Designing a minibinder against a DUF1289 domain-containing protein

How does a small helical protein hold on to a surface where oily side chains sit among charged ones? This site on a DUF1289 domain-containing protein from Gammaproteobacteria mixes leucines and alanines with arginines and acidic residues, across helices and neighbouring loops. Covering nonpolar groups is generally favorable, but polar groups that lose their water need new partners.

The target sequence is: MSNHRIKTPCVGLCSTVYGDLVCRGCKRFHHEVIQWNGYSEEEKQAVWRRLELLLEQVMVAKLEVFDEDRLRTQLEQRQVRFVAQQSPYCWAYQLIARGARVINQLEAYGIVLLPEFRDWALPELRDAIDREFFLLSEAHYGRYIAPRFLHDTR

The starting binder, 71 residues long, is: QSEIEEIIEIIRIKTIIIKKLTEPLEFVKKNPKLMSKEEREDIIDDLRQDIHQLKLEVILLIKELIKLINQ

A model of the two together, with the target as the first chain:
């Protein structure tokens, strides 16, 4: 039995809207949500790596993690759940997703917003990140998956 | 006419997907700094091709539907 089971990205908000290409909660492709329990460890890891990459692309466009050790320490002290093996930008997302309404100063966490976002309320930033992550995942679905699944649905 | 109903449903699905791919296409076009220029151009081209191919498939399905109705 494997010591380490790869956790599902599901956050309990499954998209059941007919025609959705991507889950609105976890941002997995529709078929990945359905087929998850049948995936090998390698297949599950590939899905997580893609999600991490896409999220990092969105995060780098919004903020800079200038002190990842400070961020890690703050998350541990506040008991914010994060995956230590992921990019510090994924850690920053967890902080913002959980703490957007209570964080006073991101610099204490080793994070600075890029200039164009300095005036944004963190809940608004969180929602923008979530939407852009969703759209980026849809774009990747359209690029890599759609020709194989959409043409063959008949 | 189970075959007719099946074709109508496939047309509906493909039409919805065409609409759903339009928004991520515009998002990628409007955000040139999100990724490399080469990756961005590739995604744009691929999404345009997907939408174009789906539209062609819908046209062919409509023609098939008309033939079945006229039998």
């Amino acid at each position: 039995m494997s010591n380490h089971r790869i956790k599902t990205p599901c956050v309990g908000l499954c998209s059941t809207v007919y025609g959705d290409l991507v889950c609105r909660g976890c941002k997995r492709f529709h078929h990945e949500v359905i087929q998850w329990n049948g995936y090998s460890e390698e297949e599950k890891q590939a899905v997580w790596r893609r999600l991490e990459l896409l999220l990092e692309q969105v995060m780098v466009a919004k903020l800079e993690v200038f002190d990842e050790d400070r961020l890690r320490t703050q998350l541990e002290q506040r008991q914010v759940r994060f995956v230590a093996q992921q990019s510090p930008y994924c850690w920053a997302y967890q902080l913002i997703a959980r703490g957007a309404r209570v964080i006073n100063q991101l610099e204490a966490y080793g994070i600075v917003l890029l200039p164009e976002f300095r005036d944004w309320a963190l809940p608004e930033l969180r929602d923008a990140i979530d939407r852009e992550f969703f759209l980026l995942s849809e774009a990747h679905y359209g690029r890599y998956i759609a020709p194989r699944f959409l043409h063959d649905t008949r | 006419q189970s075959e007719i109903e099946e074709i109508i449903e496939i047309i509906r699905i493909k039409t919805i997907i065409i609409k759903k791919l339009t928004e991520p296409l515009e998002f990628v076009k409007k955000n040139p700094k999100l990724m490399s220029k080469e990756e961005r151009e590739d995604i744009i081209d691929d999404l345009r091709q997907d939408i174009h191919q789906l539209k062609l498939e819908v046209i062919l399905l409509i023609k098939e539907l008309i033939k079945l109705i006229n039998q």

All structures and binding outcomes here are computed predictions, and none comes from an experiment.

The binder starts with two helices against the target. From helix 1, Pro24 and Phe27 cover parts of the target stretch from Glu132 to Ala139, while Lys20 and Glu23 form salt bridges with target Asp20 and Arg131. From helix 2, Leu47 rests on target Ala139 and Gly142, and Asp42 and Asp46 pair with target Arg143. Each trial mutates the best binder so far, called the baseline, and is compared with it.

Trial 1 changes Glu39 to Arg and is predicted to impair binding severely. The glutamate, on helix 2, only grazes target Gln57, His140 and Arg143, yet with arginine the binder cannot be placed reliably. A likely cause is the charge reversal, which brings a positive group near target Arg143.

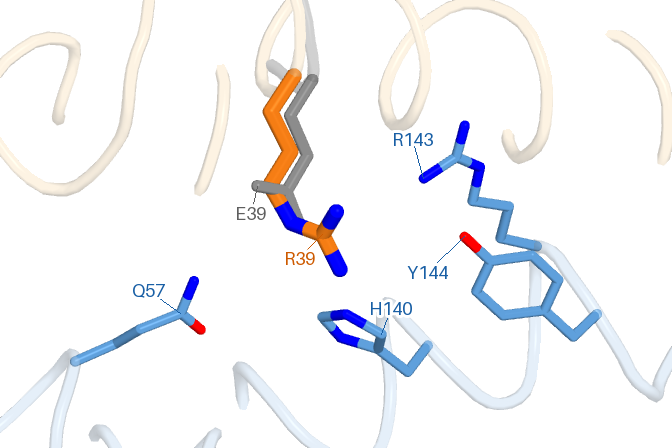
Binder Glu39 to Arg is laid onto the baseline pose near target Gln57, His140 and Arg143, with the old side chain gray, the new one orange and target residues blue. The close-ups each come from a single predicted structure, whose polar contacts are dashed; some don't hold up in repeat predictions, and the text doesn't count them.

Trial 2, Ile17 to Leu, is about level with the baseline by the score. On helix 1, the isoleucine brushes target Leu21 and Leu150, whereas leucine settles against both. Moving the side chain's branch point gives fuller contact without an evident gain, so Ile17 stays.

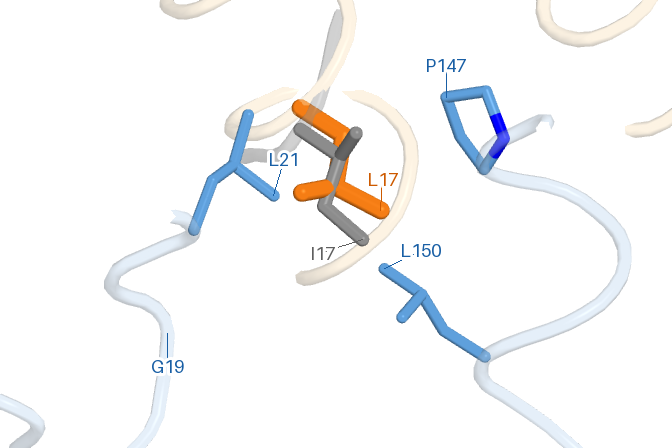
Binder Ile17 to Leu is shown with target Gly19, Leu21, Pro147 and Leu150.

In trial 3, Leu47 to His is far inferior by the score. The leucine lies against target Ala139 and Gly142, and the variant has no dependable bound arrangement. These small target residues probably leave a shallow nonpolar seat that suits leucine better than a rigid, polar ring.

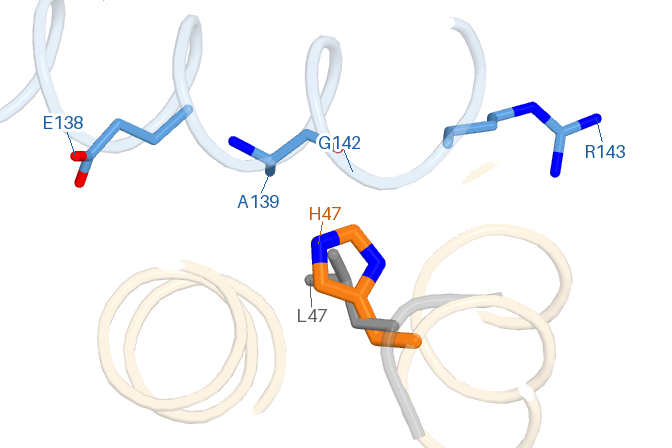
Binder Leu47 to His is shown with target Glu138, Ala139, Gly142 and Arg143.

Trial 4 combines Glu3 to Ile, Pro24 to Ile and Glu64 to Ile, and is predicted to impair binding greatly. In the baseline, Glu3 on helix 1 skims target Arg154, Glu64 on helix 2 forms a salt bridge with it, and Pro24 nestles against target Leu135, Glu138 and Ala139. No convincing complex emerges afterwards. Lost charge pairing or crowding at position 24 could be responsible, but the effects cannot be separated.

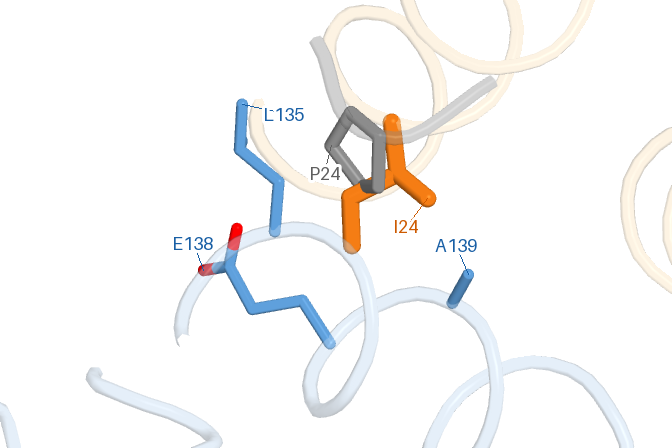
Binder Pro24 to Ile is overlaid on the baseline pose beside target Leu135, Glu138 and Ala139.

Trial 5 makes Ile10 to Val, Glu23 to Met and Leu34 to Arg, giving a design far inferior by the score. Before mutation, Ile10 on helix 1 leans on target Arg154, Glu23 pairs with target Arg131 and touches Leu135, and the loop residue Leu34 lightly meets target Gln57, Val58 and Ala61. The variant's placement is uncertain. Methionine cannot keep the salt bridge, although either of the other mutations may also matter.

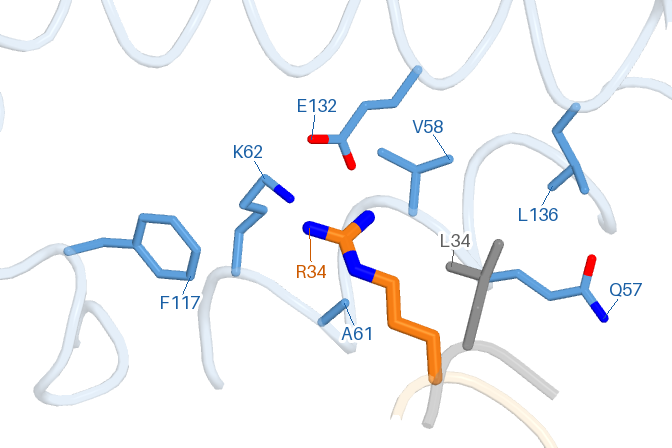
Binder Leu34 to Arg is overlaid on the baseline pose near target Gln57, Val58, Ala61 and Lys62.

Trial 6, Leu54 to Ser, is predicted to improve binding. On helix 2, the leucine rests against target Leu150, while serine makes no lasting contact with the target. The contacts do not explain this gain. Ser54 enters the baseline.

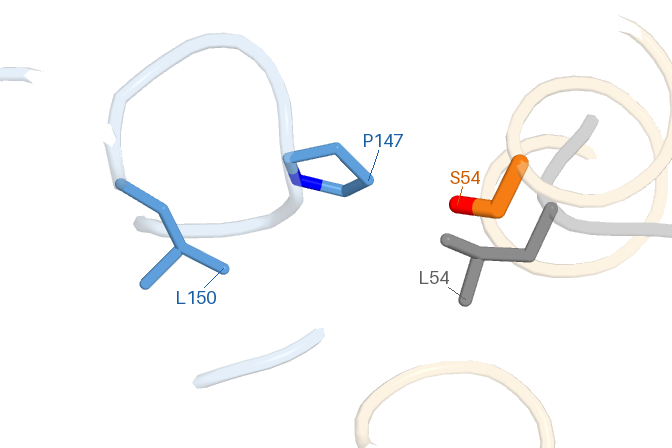
Binder Leu54 to Ser is shown with target Pro147 and Leu150.

Trial 7 brings together Glu6 to Leu, Met35 to Leu and Asp42 to Glu, and the result is inferior by the score. Position 6 on helix 1 has no stable target partner in either form. In the loop, Met35 grazes target Gln57 and Leu136, and its replacement sits more firmly on Leu136. Glu42 keeps the salt bridge to target Arg143 and adds packing against it. These contacts do not account for the loss, though an exposed leucine at position 6 might contribute. All three are dropped.

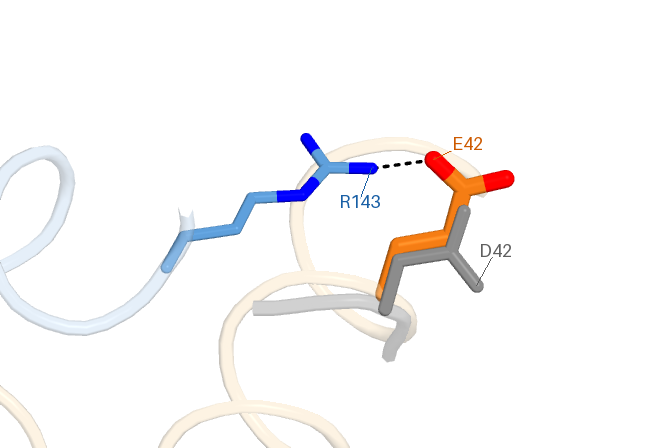
Binder Asp42 to Glu is shown with target Arg143.

Trial 8 repeats Glu39 to Arg, now alongside Ser54, and is again predicted to impair binding severely. The glutamate still lies at the fringe of target Gln57, His140 and Arg143, and arginine again leaves the complex unresolved. The repeat is consistent with charge mattering even where direct contact is slight.

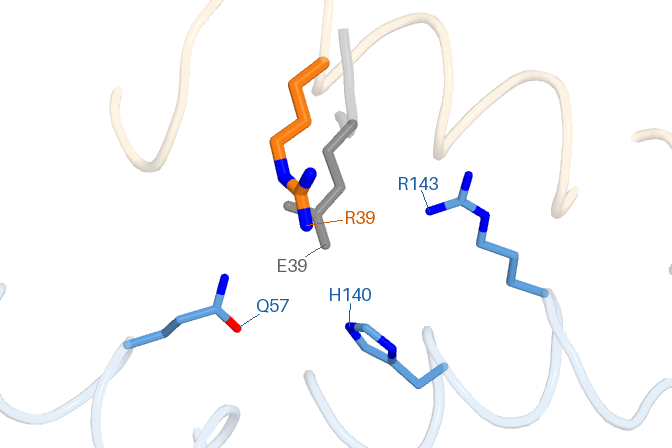
Binder Glu39 to Arg is laid onto the Ser54 baseline pose near target Gln57, His140 and Arg143.

In trial 9, Asp50 to Asn is superior by the score. The aspartate on helix 2 sits against target Pro147. Asparagine keeps that contact and forms hydrogen bonds to the backbone of target Gly142 and Arg143. An amide can donate hydrogen bonds to carbonyl oxygens, which a carboxylate cannot, and this plausibly explains the gain. Elsewhere, binder Lys14 and Leu34 settle onto target Leu150 and Val58 respectively, while binder Asp42 loses its salt bridge. Asn50 is carried forward with Ser54.

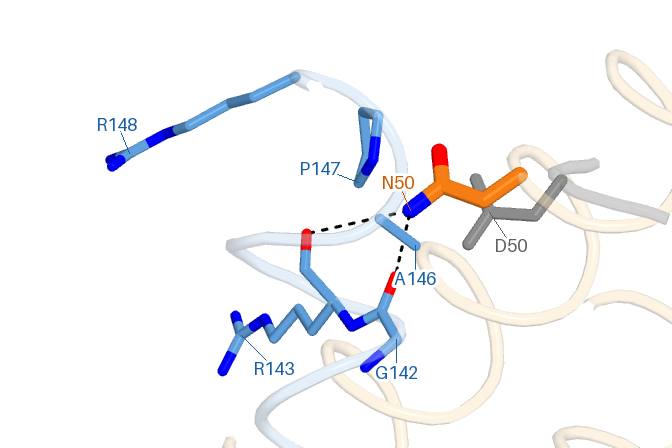
Binder Asp50 to Asn is shown with target Gly142, Arg143, Ala146 and Pro147.

Trial 10 introduces Glu3 to Asp, Leu21 to Tyr and Glu39 to Asp, which together are predicted to impair binding greatly. In this baseline, Glu3 pairs with target Arg154, Glu39 brushes target Gln57, and the binder's Leu21, on helix 1, meets the target's own Leu21 and Gly142. The variant yields no trustworthy structure of the complex. Tyrosine may be too bulky here, but the shortened acids could share the blame.

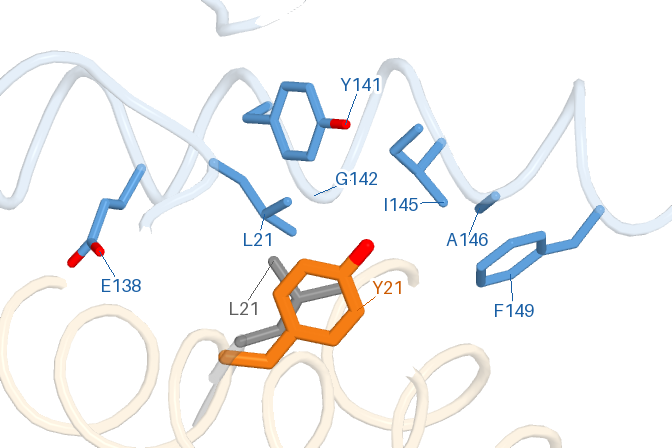
Binder Leu21 to Tyr is shown with target Leu21, Glu138, Tyr141 and Gly142.

Trial 11, Leu60 to Phe, leaves predicted binding essentially unchanged. Neither side chain at this helix 2 position engages the target steadily, so the ring presumably has nothing to cover. A contact appears between binder Arg12 and target Tyr18, but the baseline stays as it is.

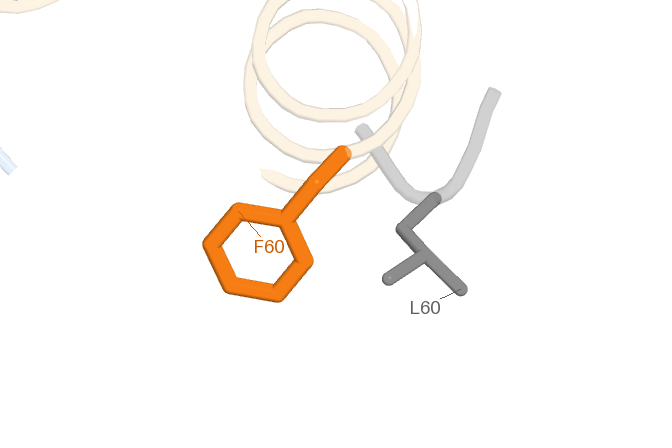
Binder Leu60 to Phe is shown, with no target residue near enough to draw.

With Phe27 to Arg, trial 12 is far inferior by the score. The phenyl ring lies across target Glu132, Leu135 and Leu136, and its replacement leaves the binder without a reliable position. Arginine could in principle pair with the glutamate, but covering the two leucines appears to matter more.

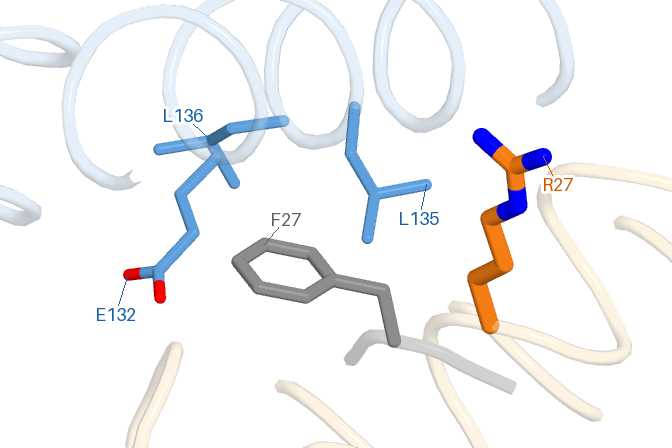
Binder Phe27 to Arg is shown with target Glu132, Leu135 and Leu136.

Trial 13 changes Pro24 to Lys and is predicted to impair binding sharply. Proline fits against target Leu135, Glu138 and Ala139, whereas lysine gives no credible complex. Although proline usually disturbs helices, its compact ring, or the local helix shape it imposes, seems to suit this spot. That reading also fits trial 4, where isoleucine arrives with other mutations.

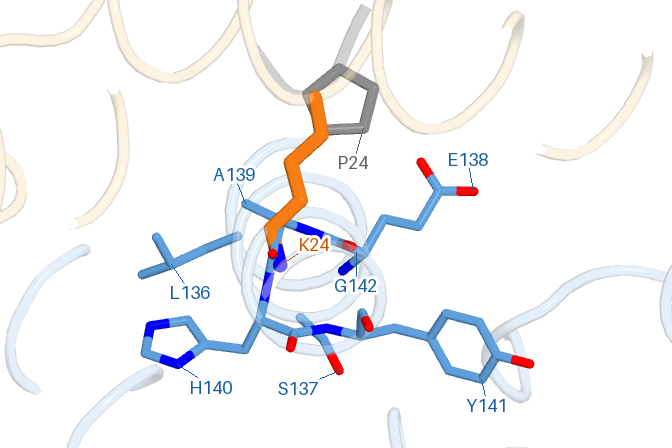
Binder Pro24 to Lys is overlaid on the baseline pose near target Leu136, Glu138 and Ala139.

In trial 14, Arg12 to Tyr is neither superior nor inferior by the score. The arginine on helix 1 just reaches target Tyr18, and tyrosine finds no steady partner, suggesting a peripheral position. Binder Glu57 gains contact with target Leu150, but the mutation is not kept.

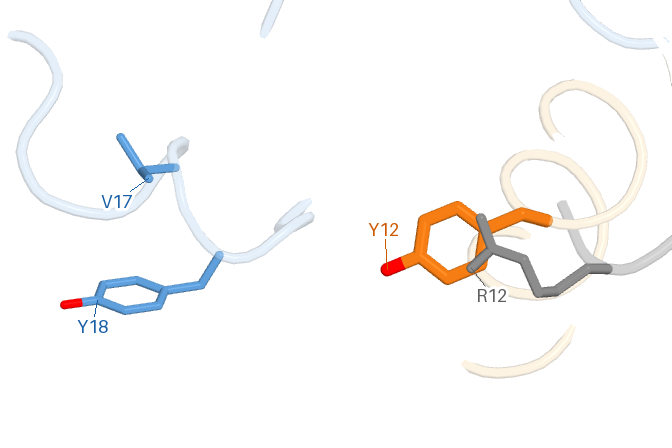
Binder Arg12 to Tyr is shown with target Val17 and Tyr18.

Trial 15 combines Ile17 to Leu, Gln49 to Asn and Ser54 to Leu, and is predicted to improve binding greatly. Where Ile17 touches target Leu150, Leu17 lies against target Leu21, Tyr141 and Phe149. The restored Leu54 covers target Leu150, joined by binder Gln53 and Glu57. Binder Lys14 gives up its packing and backbone hydrogen bond with target Leu150 and bonds to the backbone of Phe149 instead. Position 49, on helix 2, has no persistent target contact before or after.

All three mutations enter the baseline. Leu17 alone is neutral in trial 2, and removing Leu54 helps in trial 6, both before Asn50 is present. The two leucines may now cooperate around target Phe149 and Leu150, but no single mutation can be given the credit.

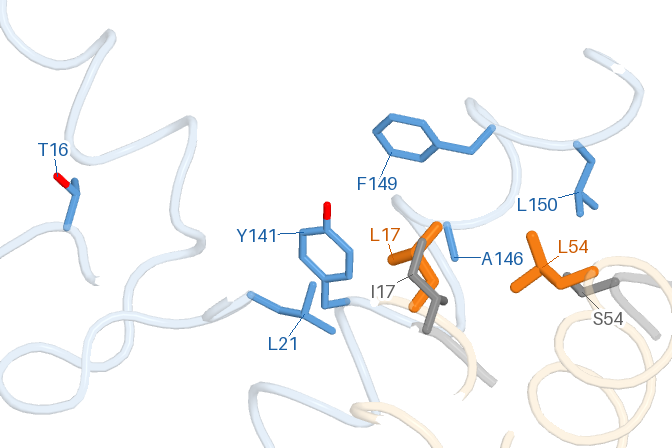
Binder Ile17 to Leu and Ser54 to Leu are shown with target Leu21, Tyr141, Phe149 and Leu150.

Trial 16, Asn50 to Met, is far inferior by the score. Methionine trades the hydrogen bond to the backbone of target Gly142 for packing against target Ala146, Pro147 and Leu150. Binder Lys14 also loses its backbone bond, binder Leu21 and Gln53 part from target Leu21 and Leu150, and binder Glu23 approaches the like-charged target Glu138. Taken with trial 9, this suggests that position 50 is best served by a small hydrogen bond donor.

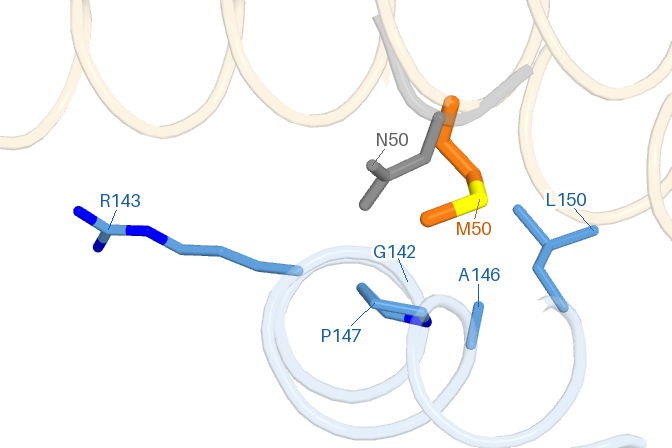
Binder Asn50 to Met is shown with target Gly142, Ala146, Pro147 and Leu150.

The best design overall comes from trial 15 and is far superior to the start by the score. Its net mutations are Ile17 to Leu, Gln49 to Asn and Asp50 to Asn, and its sequence is: QSEIEEIIEIIRIKTILIKKLTEPLEFVKKNPKLMSKEEREDIIDDLRNNIHQLKLEVILLIKELIKLINQ

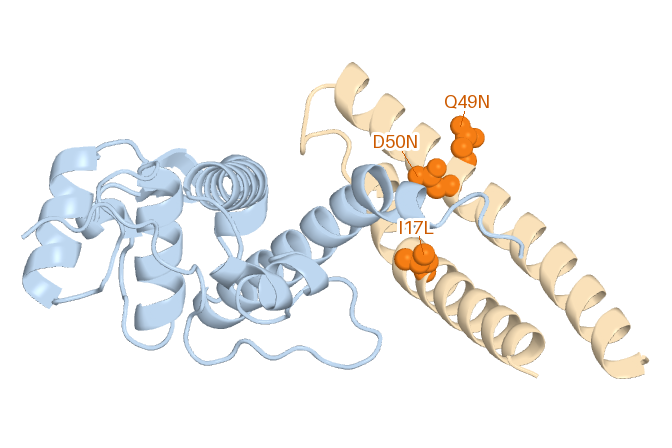
The whole final complex is shown with the target pale blue, the binder pale orange and side chains that differ from the start as orange spheres.

Against this target, the predictions favor a closely fitted nonpolar face. On the binder, that means an aromatic Phe27 over target Leu135 and Leu136, a compact Pro24 beside target Ala139, and Leu21 and Leu47 around target Gly142. In the final combination, binder Leu17 and Leu54 extend this face to target Phe149 and Leu150. Position 50 favors asparagine, whose small amide bonds to the target backbone, over either an acid or a longer nonpolar chain.

Around that face, the favored design pairs binder Lys20 with target Asp20, Glu23 with target Arg131, and Asp42 and Asp46 with target Arg143, although no trial isolates these pairs. The predictions argue against arginine at binder position 39, long positive side chains at 24 and 27, and histidine at 47. Aromatic rings at the peripheral positions 12 and 60 offer no expected gain.